# Side-chain changes in a minibinder against a Streptomyces MazG-domain protein

An arginine, paired with a lysine, stands on a loop at one end of an otherwise largely helical binding site. The site belongs to a Streptomyces protein containing a putative catalytic core domain of the NTP pyrophosphohydrolase MazG. All structures here are predictions, and every outcome is inferred from them without measurement.

Target sequence: MSDPTPAPPLPAPDLWETVDRLHGWLDSHRRHPARETLLLRMLKLSEEVGEVAQAVVGATGQNPRKGTTHTWDDVESELCDVVITALVALRTLTPEPERALAARLHAVAARSTSPSPSPSPGPAPGEGPTPAPGQGPTPAPAQDVRRTDMRPEAVRPEAAEIQERPAT

The 83-residue binder meets the site with its second and third helices.

Starting design: QFDFFDEEKVRAIIRRFRSEHRESGGDDFDSLIGEHKGFLAYIRSLILSGDKSDEELVNALLAAFRFTYQFLERVAEELRRSR

The two are predicted to dock like this:
């Protein structure tokens, strides 16, 4: 019975379904051992942060040699790439990235809803809620490194062009 | 979990890159961005070389994070000077 052929535009994808699908696609195309793949996914975060900085410089026109080379839409896109890259890396470390992030969000949200915050202004933009980096919200007792078979390619195709040549 | 972090090794990785890739080293935005991309490429080659211990690989990744932090500080500094 259900023959609903004229597909409306696809619904907005579920974030976690999309992250899971991207991670699975990357795993099916993995070209490096699992340990190196994990490290490359972590390294991708640094690359995306650099792209944000480049886009901000370009959008503000502060480079006197080049002037304005980016729009603020480009900055937004690079920020999205940071988020996506971080979520793919998180999914590499845990099969339940949604649970890990939710626990962290609840901790952060509890902080921002406290009445009469102490003398510090609330969390400023760009200031993390944790004072020291030493405690991730997901110290899931990952079995050492064996979780382990992630692809080196990040979520954006452009990343492949600077780190390695995919066999094409 | 292992405590592979070694701050002196991280600093040594960064110093070696700078000595081997001693460009003009200008503080303009093009130079800062290019150096950052070059350092990440250098770290990628270390990770993929096949001859590094787990400790060396972890410190290489941490060096990329340290260098990225330094890069962001320098970009912010240059933005202030451009005002």
């Amino acid at each position: 019975m259900s023959d609903p052929t004229p597909a409306p535009p696809l619904p907005a994808p579920d974030l976690w379904e999309t992250v899971d699908r991207l991670h699975g696609w990357l795993d099916s195309h993995r070209r490096h051992p699992a340990r190196e793949t994990l490290l490359l996914r972590m390294l991708k975060l640094s690359e995306e942060v650099g792209e944000v900085a480049q886009a901000v410089v370009g959008a503000t026109g502060q480079n006197p040699r080049k002037g304005t080379t980016h729009t603020w839409d480009d900055v937004e896109s690079e920020l999205c790439d940071v988020v996506i890259t971080a979520l793919v890396a998180l999914r590499t470390l845990t099969p339940e990235p949604e649970r890990a992030l939710a626990a962290r969000l609840h901790a952060v949200a509890a902080r921002s809803t406290s009445p009469s915050p102490s003398p510090s202004p609330g969390p400023a933009p760009g200031e993390g809620p944790t004072p020291a980096p030493g405690q991730g919200p997901t110290p899931a007792p990952a079995q050492d490194v064996r979780r382990t078979d992630m692809r080196p390619e990040a979520v954006r195709p452009e990343a492949a062009e600077i780190q390695e040549r995919p066999a094409t | 979990q292992f405590d592979f972090f070694d701050e002196e090794k991280v600093r040594a990785i960064i110093r070696r890159f700078r000595s081997e890739h001693r460009e003009s080293g200008g503080d303009d935005f093009d130079s800062l961005i290019g150096e950052h991309k070059g350092f990440l490429a250098y770290i990628r080659s270390l990770i993929l070389s096949g001859d590094k211990s787990d400790e060396e690989l972890v410190n290489a990744l941490l060096a990329a994070f340290r260098f990225t932090y330094q890069f962001l500080e320098r970009v912010a500094e240059e933005l202030r000077r451009s005002r």

## Round 1. Positions 47, 57, 68 and 71

Changing binder Ile47 to Tyr, Leu57 to Glu, Thr68 to Met and Phe71 to Ile ranks far lower than the start, and the variant cannot be placed reliably. Originally, Ile47 and Leu57 both cover target Leu39, while Thr68 and Phe71 meet target Val49 and Ala53. Burying a charge beside Leu39 is one possible cost.

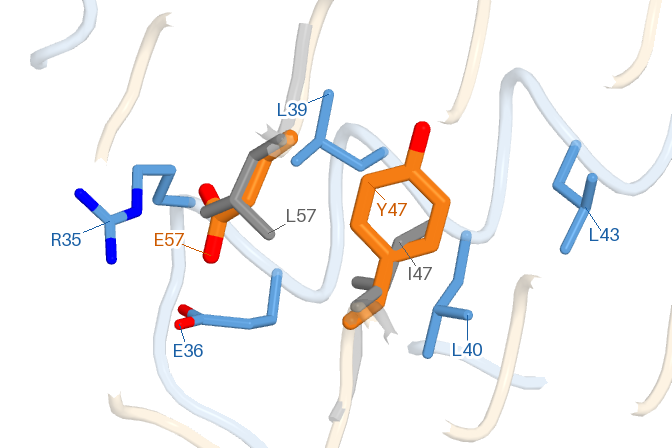
Leu57 to Glu and Ile47 to Tyr, overlaid on the earlier pose near target Arg35, Glu36 and Leu39, with old side chains gray, new ones orange and target residues blue. These views use one predicted model apiece and draw its polar contacts as dashes; the text follows the consensus of the predictions, so the two can differ.

## Round 2. Positions 30, 33 and 40

With Asp30 to His, Ile33 to Thr and Leu40 to Ser in helix 2, predicted binding is reduced. Asp30 hydrogen-bonds to target Asn63 and forms salt bridges with Arg65 and Lys66, whereas histidine only grazes Lys66. The pose shifts, with Thr33 keeping target Gln54 and Ser40 losing target Ser46. Lost charge pairing plausibly contributes.

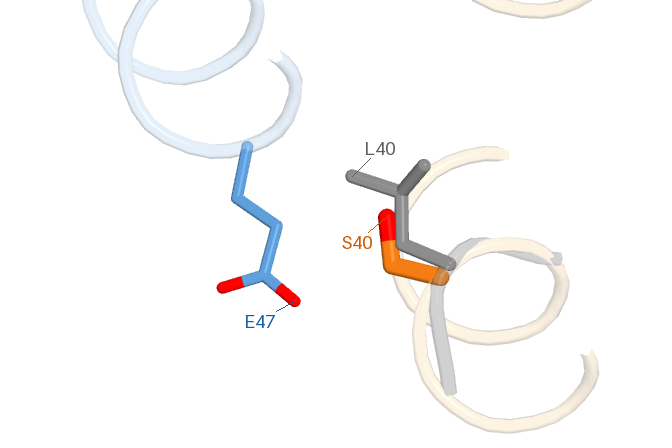
Binder Leu40 to Ser beside target Glu47, with the old binder overlaid on the new pose.

## Round 3. Positions 30 and 37

Asp30 to Glu with Lys37 to Leu is predicted to be deleterious. Glutamate retains target Asn63 and Arg65 but loses Lys66. Leucine cannot replace the lysine's salt bridge to target Glu51 or its hydrogen bond to Gln54. Either loss could be responsible.

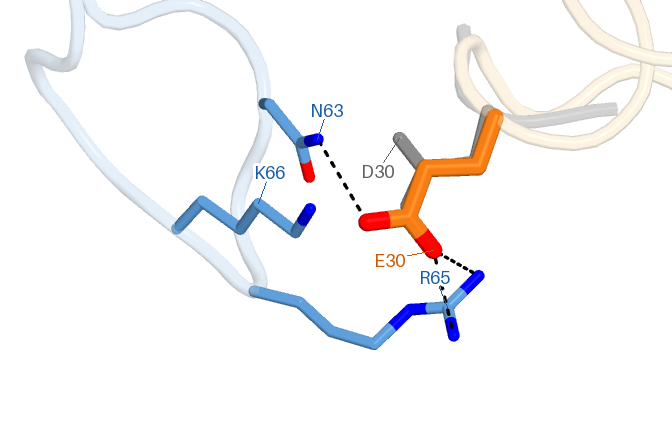
Asp30 to Glu beside target Asn63, Arg65 and Lys66.

## Round 4. Positions 36, 44 and 72

The combination of His36 to Tyr, Arg44 to Asn and Leu72 to His is far inferior by the score. No dependable pose emerges. Arg44 previously lies against target Leu40, and Leu72 against target Val49, so their polar replacements may cover these hydrophobic residues poorly.

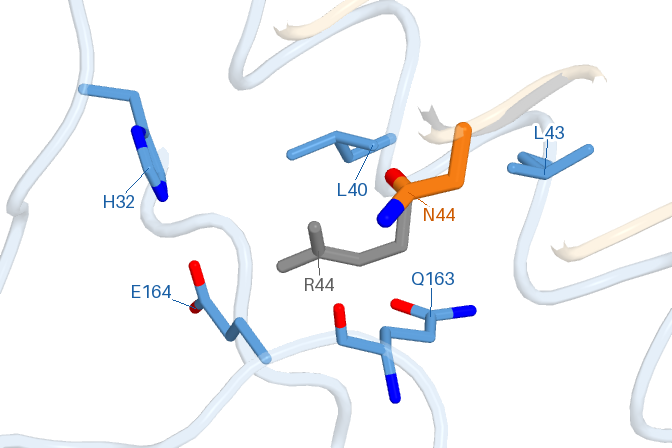
Arg44 to Asn, overlaid on the earlier pose near target His32, Leu40 and Leu43.

## Round 5. Positions 37, 44, 61 and 71

Changing Lys37 to His, Arg44 to Glu, Leu61 to Phe and Phe71 to Leu greatly reduces predicted binding and leaves the pose uncertain. The original residues engage target Glu51, Leu40, the Met42–Leu43 pair and Ala53, respectively. Removing positive charge opposite a helix bearing several glutamates may be the difficulty.

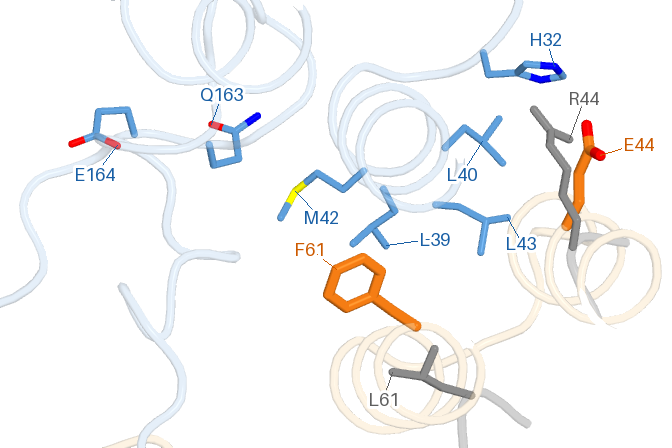
Arg44 to Glu and Leu61 to Phe near target Leu40, Met42 and Leu43.

## Round 6. Positions 33, 36, 37 and 40

Together, Ile33 to Phe, His36 to Met, Lys37 to Arg and Leu40 to Val are predicted to be neutral. Phe33 reaches additionally to target Ala53 and Val57, Met36 rests on target Ser46, and Val40 exchanges that serine for target Leu43. Arginine preserves the lysine's polar bonds. The new packing brings no net gain, and the changes are not kept.

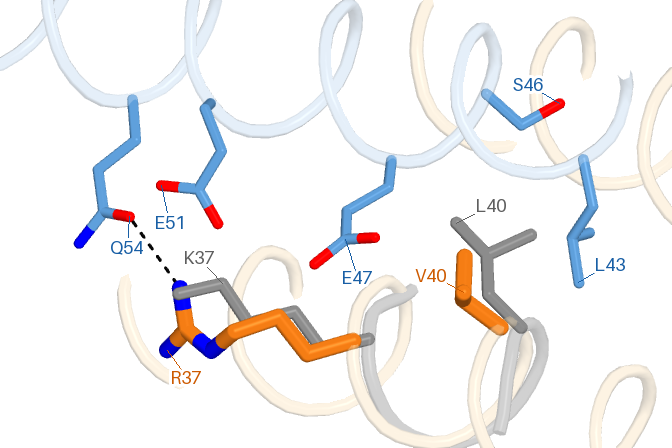
Binder Leu40 to Val and Lys37 to Arg near target Leu43, Glu47, Glu51 and Gln54.

## Round 7. Positions 30 and 71

A design with Asp30 to Tyr and Phe71 to Tyr ranks lower. In a shifted pose, Tyr71 gains a hydrogen bond to the backbone of target Gly50, but Tyr30 merely leans on target Arg65. The lost salt bridges probably outweigh the new bond.

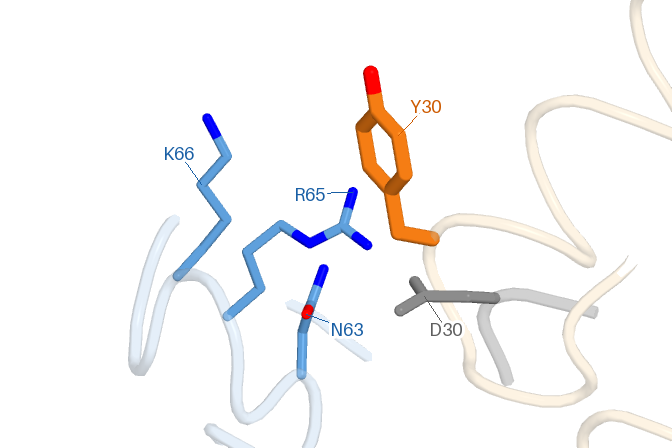
Asp30 to Tyr beside target Asn63, Arg65 and Lys66.

## Round 8. Positions 29, 44, 61 and 82

Phe29 to Leu, Arg44 to Glu, Leu61 to His and Ser82 to Asp are jointly predicted to be strongly deleterious. Without a trustworthy pose, the cause is unclear. Candidates include the charge reversal, the loss of an aromatic ring against target Val57, and a polar histidine facing target Met42 and Leu43.

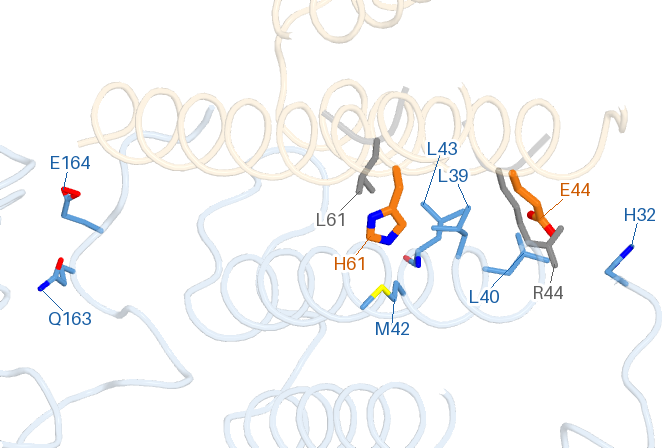
Arg44 to Glu and Leu61 to His near target Leu40, Met42 and Leu43.

## Round 9. Positions 61 and 79

After Leu61 to Phe and Leu79 to Ala in helix 3, predicted binding is essentially unchanged. Phe61 keeps target Met42 and trades Leu43 for Leu39, while Ala79 largely withdraws from target Gln62. Neither is retained, but this tolerance suggests that Phe61 alone does not explain round 5.

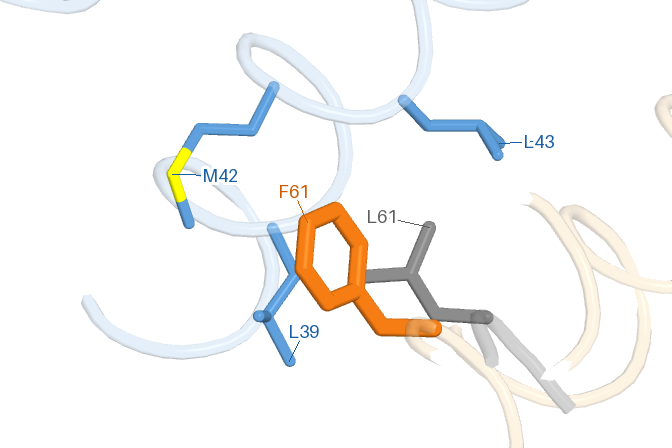
Leu61 to Phe among target Leu39, Met42 and Leu43.

## Round 10. Positions 43, 44 and 48

Changing Ile43 to Phe, Arg44 to Gly and Leu48 to Ala ranks far lower, with no reliable placement. The original side chains cover target Leu43, Leu40 and His32. Glycine and alanine would remove much of that cover, and glycine may also destabilize helix 2.

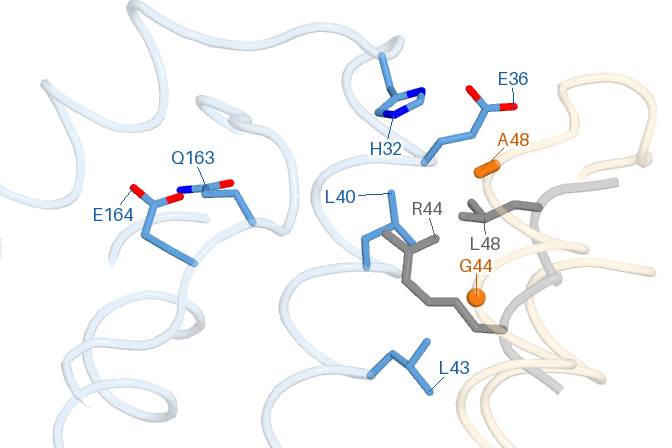
Arg44 to Gly and Leu48 to Ala near target His32, Leu40 and Leu43.

## Round 11. Positions 30, 48 and 64

With Asp30 to Tyr, Leu48 to His and Ala64 to Tyr, predicted binding is greatly reduced. The pose is unresolved. Besides the loss of the aspartate's charge and the leucine's hydrophobic surface, crowding is possible where the small Ala64 skims target Leu43 and Ser46. The start remains the running best.

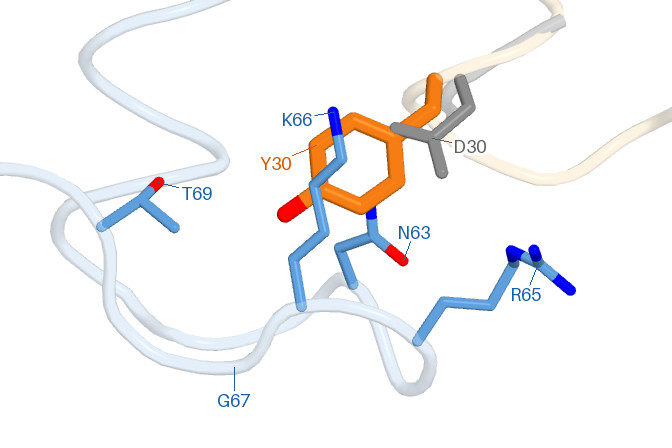
Asp30 to Tyr, overlaid on the earlier pose near target Asn63, Arg65 and Lys66.

## Round 12. Positions 82 and 83

Ser82 to Asn with Arg83 to Gln ranks higher and becomes the running best. At the binder's C terminus, Asn82 brushes target Pro64 as well as Gln62, and Gln83 gains a faint contact with Gln62. Such light contacts explain little, although removing a positive charge near the target's basic loop may help.

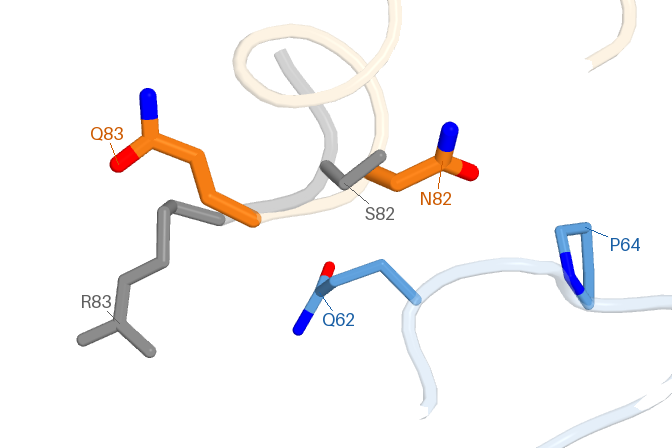
Ser82 to Asn and Arg83 to Gln beside target Gln62 and Pro64.

## Round 13. Positions 1, 37 and 48

Gln1 to Leu, Lys37 to Arg and Leu48 to Val leave predicted binding about unchanged and are not carried forward. Position 1 has no lasting contact, arginine again bonds to target Glu51 and Gln54, and valine still meets target His32 and Leu40. The interface chemistry is conserved.

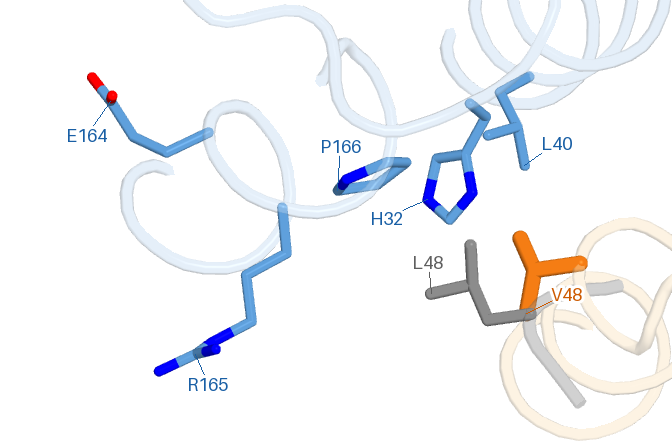
Leu48 to Val near target His32 and Leu40.

## Round 14. Positions 29, 57 and 82

The variant with Phe29 to His, Leu57 to Ile and Asn82 to Leu is far inferior by the score. His29 loses target Asn63 and Pro64, Ile57 loses target Glu36, and binder Ile47 parts from target Leu39. Leu82 keeps the asparagine's light contacts. Packing thus thins at both ends of the site, which may account for the drop.

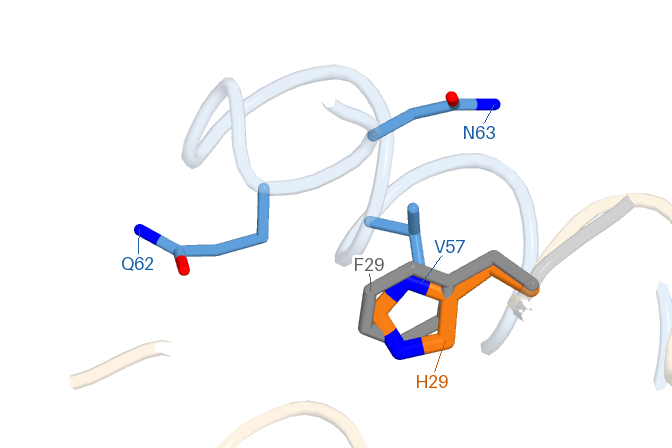
Phe29 to His near target Val57, Gln62 and Asn63, with the old binder overlaid on the new pose.

## Round 15. Positions 33, 48 and 79

Ile33 to Phe, Leu48 to Val and Leu79 to Met are together predicted to be beneficial, and all enter the running best. Phe33 and Met79 keep their predecessors' partners and both reach target Val57, while Val48 preserves the leucine's contacts. Better burial of Val57 is a plausible reason. Since Phe33 and Val48 also occur in neutral variants, the gain may depend on the combination.

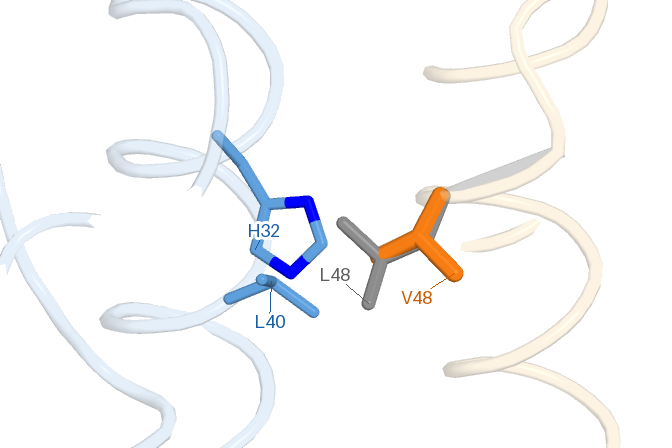
Leu48 to Val near target His32 and Leu40, with the old binder overlaid on the new pose.

## Round 16. Positions 1, 5, 37 and 61

Changing Gln1 to Glu, Phe5 to Glu, Lys37 to Tyr and Leu61 to Val ranks lower. Positions 1 and 5 stay off the interface. Tyr37 forfeits the salt bridge to target Glu51, and the shorter Val61 meets target Leu39 instead of Met42 and Leu43. The lost ion pair, as in round 3, is a likely contributor.

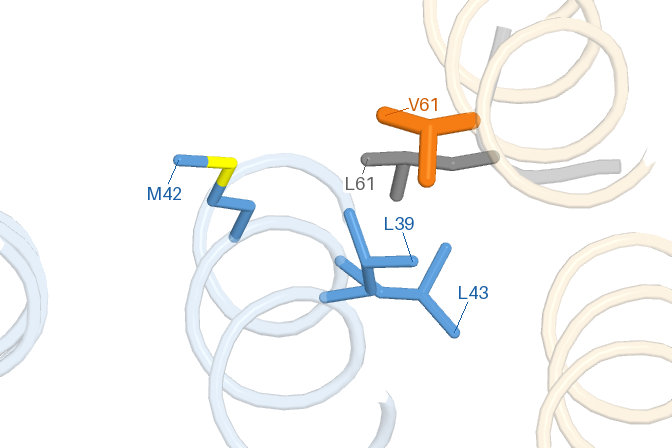
Leu61 to Val among target Leu39, Met42 and Leu43.

## Round 17. Positions 4, 40, 43 and 69

With Phe4 to Tyr, Leu40 to Val, Ile43 to Val and Tyr69 to Glu, predicted binding is improved, and all are kept. Val40 leaves target Ser46 to join Val43 against target Leu43, while retaining target Glu47. This may be a better hydrophobic match, but the same exchange occurs in the neutral round 6. Positions 4 and 69 have no persistent target partners, so the contacts leave the cause open.

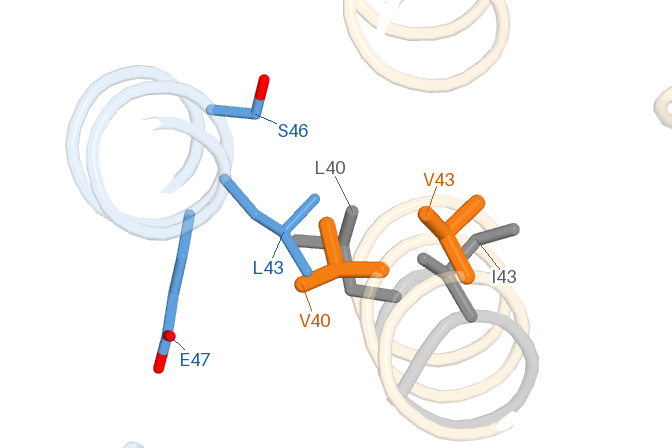
Binder Leu40 to Val and Ile43 to Val near target Leu43, Ser46 and Glu47.

## What the predictions favor

The best design combines the changes of rounds 12, 15 and 17 and ranks far higher than the start, with a confidently predicted interface.

Final design: QFDYFDEEKVRAIIRRFRSEHRESGGDDFDSLFGEHKGFVAYVRSLIVSGDKSDEELVNALLAAFRFTEQFLERVAEEMRRNQ

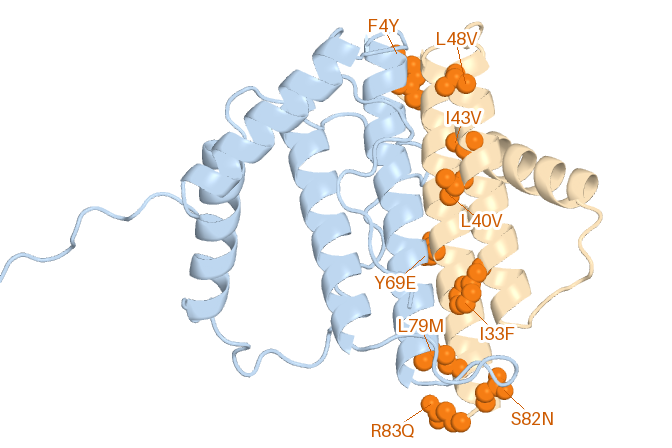
The final complex, with the target pale blue, the binder pale orange and side chains that differ from the start as orange spheres.

At the target's basic loop, the predictions favor aspartate at binder position 30. In the final model it pairs with target Lys66, while binder Asp28 takes target Arg65. Nearby, they favor aromatic residues at binder positions 29 and 33 and methionine at 79 around target Val57, with neutral amides at 82 and 83.

Along the target helix, they favor lysine or arginine at binder position 37, near target Glu51 and Gln54, and arginine at 44, which in the final model bridges to target Glu47. The target's Leu39, Leu40, Met42 and Leu43 are best met by hydrophobic binder residues: valine suffices at 40, 43 and 48, alongside Ile47, Leu57 and a large side chain at 61.

The predictions disfavor designs that replace binder Phe29, Asp30 or Arg44, remove the positive charge at 37, or put polar groups at 57 or 61. Because every round combines changes, these preferences are patterns across variants rather than isolated effects.